Target, a DUF5615 domain-containing protein from Endozoicomonas (possibly a single domain of it): MMLLLDENLSPKLVARINNTYPGSLHVLHSKLDNSPDIEIWCYAKKHQMTIVTKDKDFLHYATQYGYPPKLVYLTTGNVKLAVIESILVENEAIIKSFIKRDEGVLKIG

Starting design, a 76-residue minibinder: GPLARPIFHLLIGPRRDADGRPVRAYRLIYRDAYGVVRTYHARRYVDDEDESDDDAIRRLLRRVPNNADLVRRVFA

Computed backbone of the complex, before any changes:
């Protein structure tokens, strides 16, 4: 189960969540950090990754295009890296269940 | 001791009604400050010109007691 972390999340987060979500990438590590959001969306679809973001543009894509890819949308605002890590780790069960279920968007807050 | 942090999970996905018409389903799982977990559901017909996704979500959230903070957080 692989997450694709949007540019508004720290790339350092990948190493911190690796035990919970092995194979996860940041857009920087995928050379997508200068790409339009639609290219990031298409990359996640192609590689069967779940996008994690705070950016409402991806929420609009999820509404318009459906899934795949699935979208985890964080409503936390500007919080420290450790808070984001804790959200993803502590909500592992609901996120992994959501990826298997017939839902396209999970908002967490 | 530390207070329980309120947490919400809002799941959105396609469904069909009993007649096979496409709907958008919203499922809210909300844990309040006392740790009480409740689940709320709403549906919206995809072709309803008078109700947006935000309208359906607000309708769902109105069922939650003392919902002002939850509304701000869901739409943050």
């Amino acid at each position: 189960m692989m997450l694709l972390l949007d540019e508004n999340l720290s790339p350092k987060l990948v190493a911190r969540i690796n035990n919970t979500y092995p194979g996860s990438l940041h857009v920087l590590h995928s050379k997508l950090d200068n790409s339009p959001d639609i290219e990031i969306w298409c990359y996640a679809k192609k590689h069967q990754m779940t996008i994690v973001t705070k950016d409402k543009d991806f929420l609009h894509y999820a509404t318009q295009y459906g899934y795949p890819p699935k979208l985890v949308y964080l409503t936390t605002g500007n919080v420290k890296l450790a808070v984001i890590e804790s959200i993803l780790v502590e909500n592992e069960a609901i996120i992994k269940s959501f990826i298997k279920r017939d839902e396209g968007v999970l908002k967490i807050g | 001791g530390p207070l329980a942090r309120p947490i919400f999970h809002l799941l959105i996905g396609p469904r069909r009604d009993a007649d096979g018409r496409p709907v958008r389903a919203y499922r809210l799982i909300y844990r309040d400050a006392y740790g009480v977990v409740r689940t709320y559901h709403a549906r919206r017909y995809v072709d309803d010109e008078d109700e947006s996704d935000d309208d359906a979500i607000r309708r769902l959230l109105r069922r939650v007691p003392n919902n002002a903070d939850l509304v701000r957080r869901v739409f943050a």

All structures and effects described here were predicted by computation, and none was measured.

The site centred on the target's last strand, G104 to G109. The binder's first strand paired with it through backbone hydrogen bonds from F8, L10 and I12. Between these, binder H9 and L11 faced a largely hydrophobic patch formed by target I94, F98, L106 and I108. Binder R15 and R27 made salt bridges with E103, in the target loop leading into the strand.

## Variant 1: A76D

The predicted effect of A76D was neutral. The binder's last residue only grazed target K56, Y73 and T75 as either alanine or aspartate, and the added charge formed no salt bridge. The starting design remained the current lead.

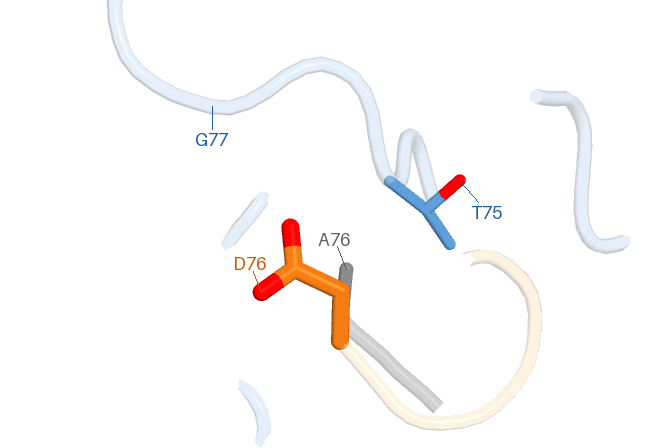
Binder A76D near target T75 and G77, with the old side chain in gray, the new one in orange and target residues in blue. In every panel, a dashed line is a polar contact in that particular model; a bond that most other predictions lack is treated as absent in the text.

## Variant 2: G13F

G13F had a strongly negative predicted effect. The glycine, in the binder's first strand, had lightly touched target D102, E103 and G104, and with phenylalanine the binder could not be placed reliably. There may be no room for a ring so close to the target backbone.

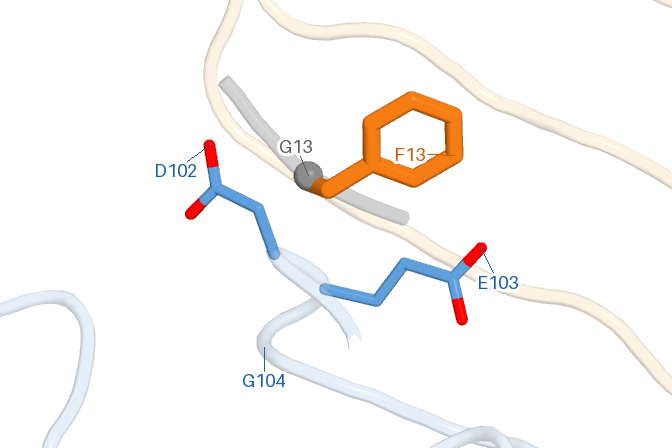
Binder G13F with target D102, E103 and G104.

## Variant 3: R38E

For R38E, the predicted effect was negligible. Neither residue made lasting contact with the target from the binder's third strand, which probably explains why reversing the charge mattered so little.

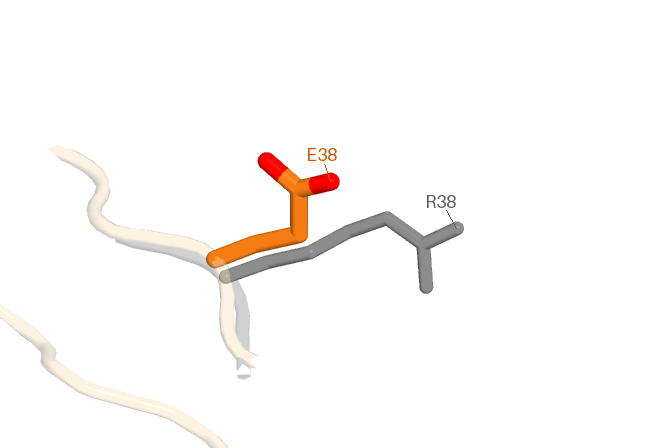
Binder R38E, with no target residue near enough to draw.

## Variant 4: R24N

The predicted effect of R24N was negative. Arginine, on the binder's second strand, had brushed target A62 and T63, whereas asparagine held no contact. Elsewhere, binder H9 gained packing against target L106, and binder F75 lost its backbone hydrogen bond to target K56. The shorter side chain may have let the binder settle differently.

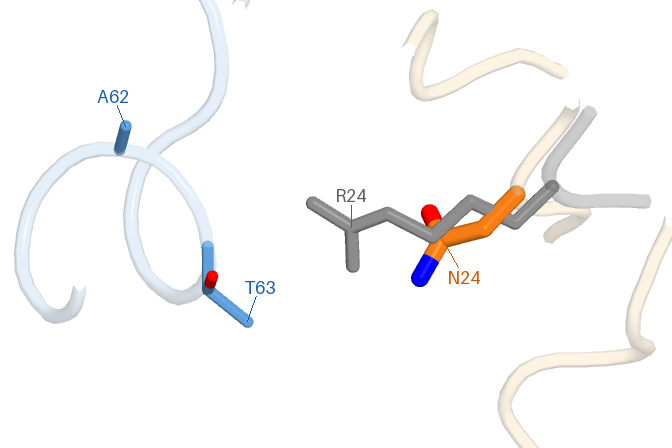
Binder R24N beside target A62 and T63.

## Variant 5: L11W

L11W gave a negative predicted effect. Leucine had rested against target F98, E103 and L106 from the middle of the paired strand, but tryptophan yielded no dependable model of the complex. Its double ring was probably too large for the space.

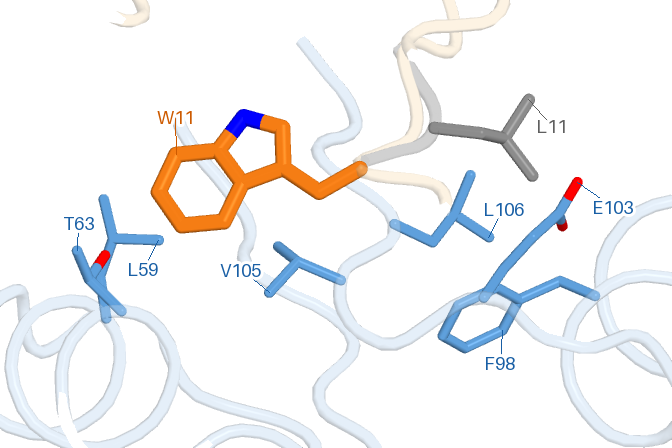
Binder L11W among target residues including F98, E103 and L106.

## Variant 6: L11F

With L11F, the predicted effect was positive. Phenylalanine kept the contacts with target F98, E103 and L106 and also reached I94, while binder R24 gained a hydrogen bond to target T63. A single ring seemed to fill the hydrophobic patch better than leucine, without the bulk of tryptophan. This variant became the current lead.

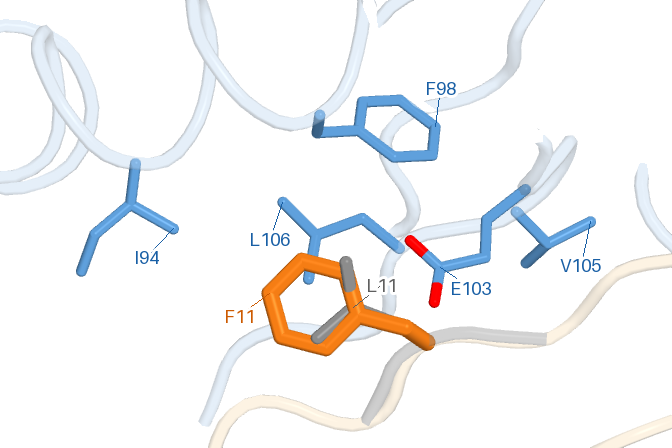
Binder L11F with target I94, F98, E103, V105 and L106.

## Variant 7: I12R

The predicted effect of I12R was sharply negative. Isoleucine had lain against target V105 while its backbone bonded to target G104 and V105. With arginine, no reliable binding arrangement emerged, suggesting that a long, charged side chain interfered with the strand pairing.

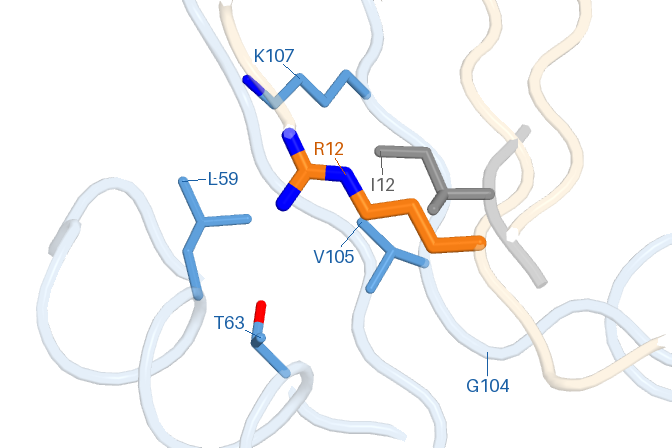
Binder I12R, overlaid on the earlier pose, near target G104, V105 and K107.

## Variant 8: I12S

I12S was neutral in its predicted effect and was not kept. Serine preserved the backbone bonds to target G104 and V105 but gave up the packing on V105, and the bond from binder R24 to target T63 also disappeared. The backbone at this position apparently mattered more than the hydrophobic contact.

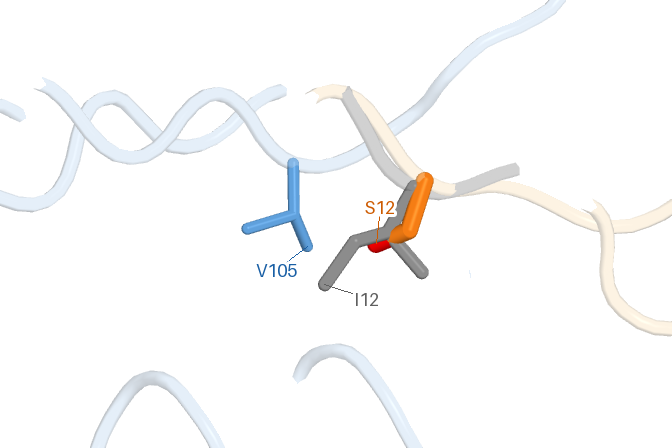
Binder I12S next to target V105.

## Variant 9: D53E

D53E had a positive predicted effect and was carried into the current lead. In the binder's first helix, aspartate had hydrogen-bonded to target T63, which glutamate only skimmed in this model. Binder P6 gained packing against target I87, I108 and G109, while hydrogen bonds from binder R24 to target T63 and from binder R73 to the target G109 backbone were lost. These mixed changes did not clearly explain the gain.

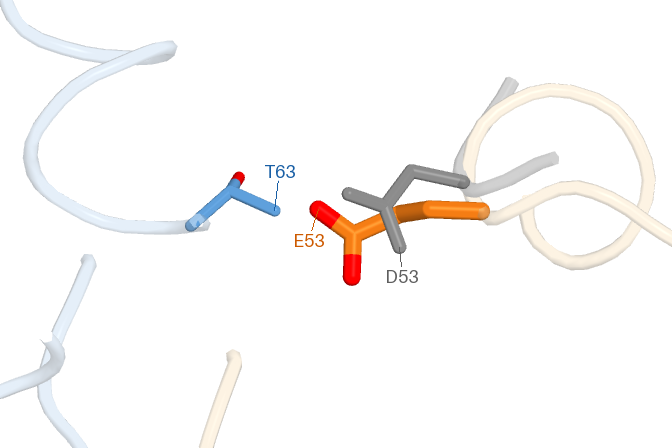
Binder D53E beside target T63.

## Variant 10: A4V

A4V had no appreciable predicted effect. Alanine, in a loop near the binder's N-terminus, had just reached target V83 and I87. Valine made no persistent contact, so its extra hydrophobic surface apparently went unused.

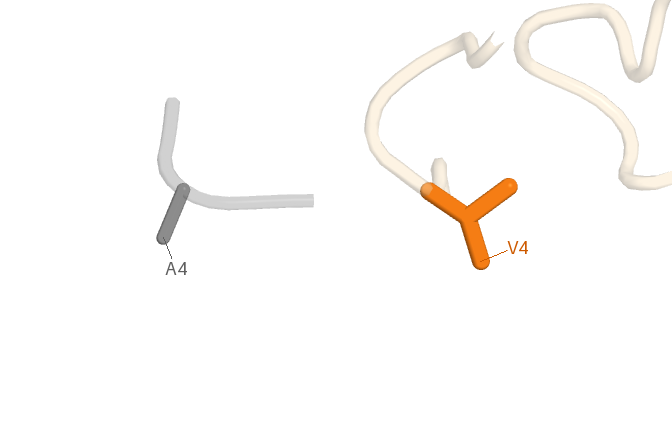
Binder A4V, with the old binder overlaid on the new pose and no target residue in drawing range.

## Variant 11: R15F

For R15F, the predicted effect was negative. From the binder's first strand, arginine had made a salt bridge with target E103 and a hydrogen bond to the target D102 backbone, despite the like charge of target R101 nearby. Phenylalanine could make neither, the likely reason for the decline. Binder P6 also lost its packing, although binder R73 regained its bond to target G109.

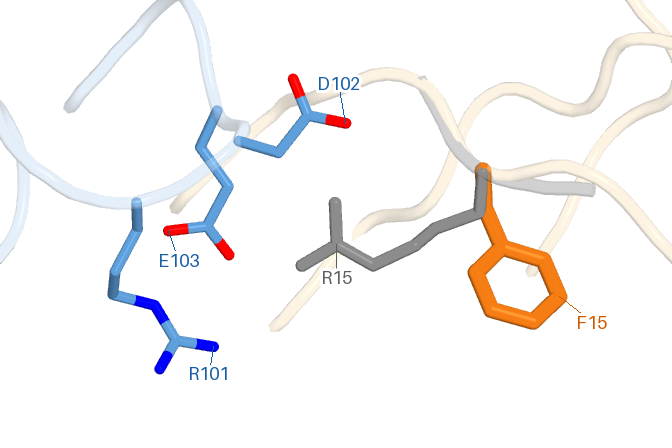
Binder R15F with target R101, D102 and E103.

## Variant 12: I7T

The predicted effect of I7T was positive, making this variant the current lead. Isoleucine, early in the binder's first strand, had shared a backbone hydrogen bond with target G109. Threonine made only slight contact there, and binder P6 no longer packed against the target. The contacts did not account for the improvement, but they suggested that the P6 packing was dispensable.

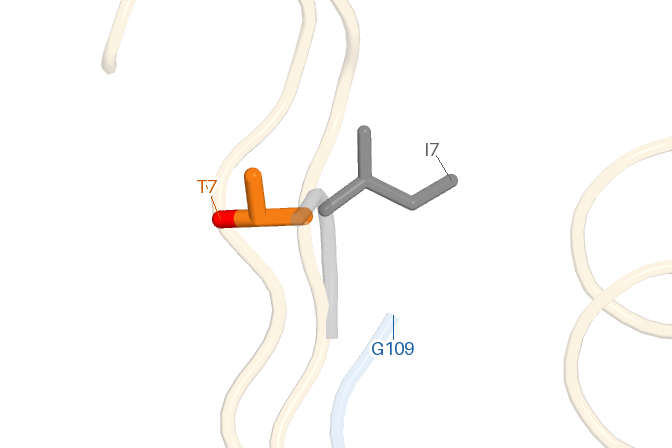
Binder I7T next to target G109.

## Variant 13: A4V

Repeated on the new current lead, A4V again had a neutral predicted effect. This time neither alanine nor valine engaged the target consistently from the binder's loop.

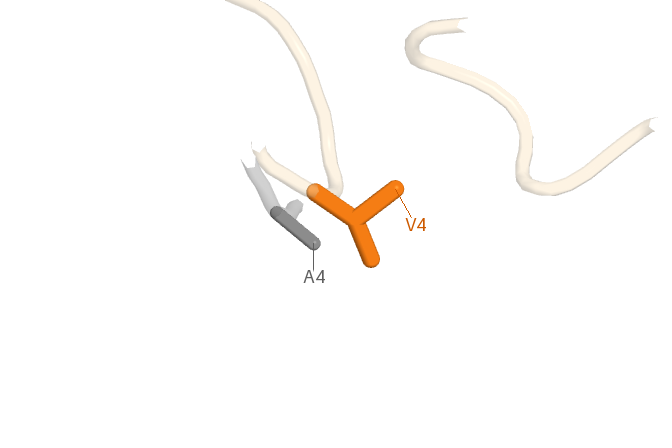
Binder A4V, with no target residue close enough to show.

## Variant 14: R27M

R27M produced little predicted effect and was not adopted. On the binder's second strand, methionine gave up the salt bridge with target E103 but also removed a positive charge from beside target R101, which it touched only lightly. Binder F11 gained contact with that arginine. The lost attraction and the relieved repulsion may have cancelled.

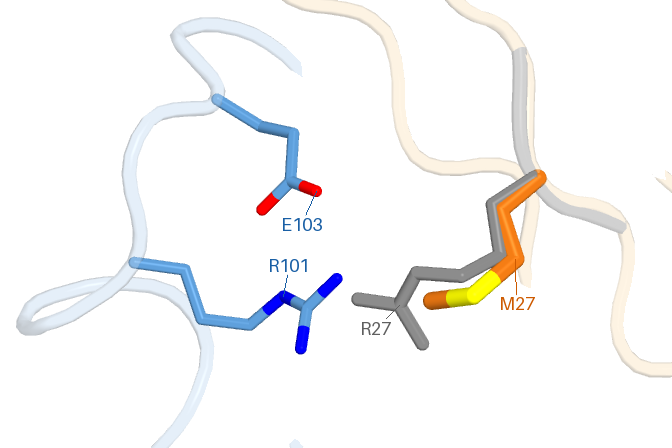
Binder R27M with target R101 and E103.

## Variant 15: H9M

The substitution H9M had a negative predicted effect. Histidine, in the paired strand, had hydrogen-bonded to target N91 while packing against target I94, L106 and I108. Methionine still touched N91, I94 and L106 but lost the hydrogen bond and the I108 contact. This edge of the patch seemed to suit a ring that could both pack and make a polar bond.

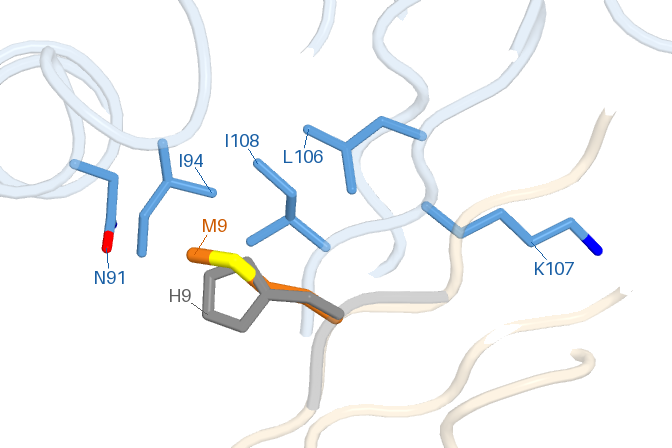
Binder H9M among target N91, I94, L106, K107 and I108.

## Variant 16: A76T

With A76T, the predicted effect was essentially nil, and the current lead stayed as it was. The binder's terminal residue kept its backbone hydrogen bond to target Y73, and threonine added packing against target T75. An extra contact at the chain end appeared to be worth little.

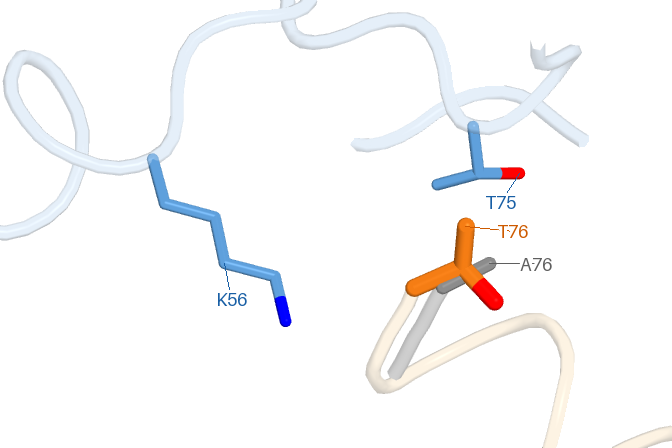
Binder A76T near target K56 and T75.

## Variant 17: L10E

A strongly negative predicted effect followed from L10E. Leucine had both paired with the backbone of target K107 and packed against that residue. Although glutamate might in principle attract a lysine, the complex could no longer be modelled with confidence. Lost nonpolar packing and glutamate's weaker preference for strands may both have contributed.

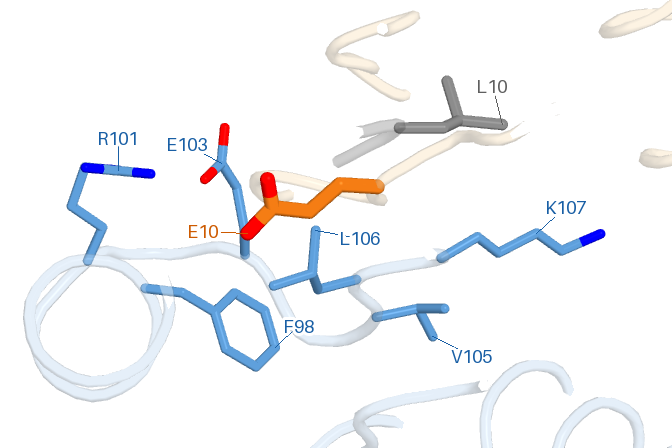
Binder L10E, overlaid on the earlier pose, with target residues including V105, L106 and K107.

## Variant 18: I12M

The predicted effect of I12M was negative. Methionine retained the backbone bonds to target G104 and V105, still packed against V105 and additionally reached target K107, so no lost contact explained the result. Taken with serine and arginine, it suggested that this position tolerated a shorter side chain better than a longer one.

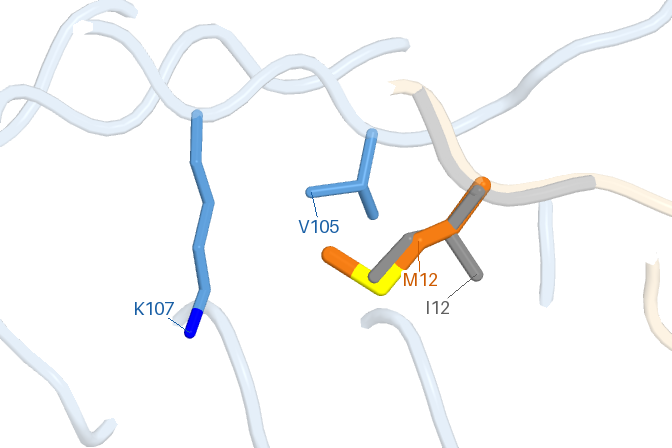
Binder I12M beside target V105 and K107.

## The final design

The best design was variant 12, which combined L11F, D53E and I7T: GPLARPTFHLFIGPRRDADGRPVRAYRLIYRDAYGVVRTYHARRYVDDEDESEDDAIRRLLRRVPNNADLVRRVFA

Together, these substitutions had a strongly positive predicted effect relative to the start, and the interface was modelled with confidence. In this model, binder E53 did form a hydrogen bond to target T63.

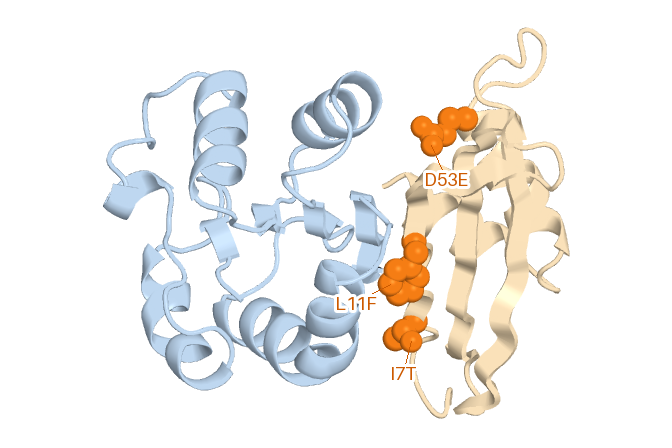
The whole final complex, with the target in pale blue, the binder in pale orange and side chains that differ from the start as orange spheres.

## What this target wants from a binder

The predictions favored a binder strand paired with target G104 to G109 through the backbones of positions 8, 10 and 12. Along it, they preferred histidine at 9 to bond with target N91, leucine at 10 against target K107, and phenylalanine at 11 to fill the patch around target I94, F98 and L106. Position 12 accepted isoleucine or serine, glycine suited 13, and arginine at 15 engaged target D102 and E103. Binder F8 and P14 also packed against the target but were never varied. Threonine at 7 and glutamate at 53 were favored, as was arginine over asparagine at 24, for less certain reasons.

The predictions disfavored methionine at 9, glutamate at 10, a ring as large as tryptophan at 11, long side chains at 12, and phenylalanine at 13 or 15. The substitutions tried at binder positions 4, 27, 38 and 76 made little predicted difference.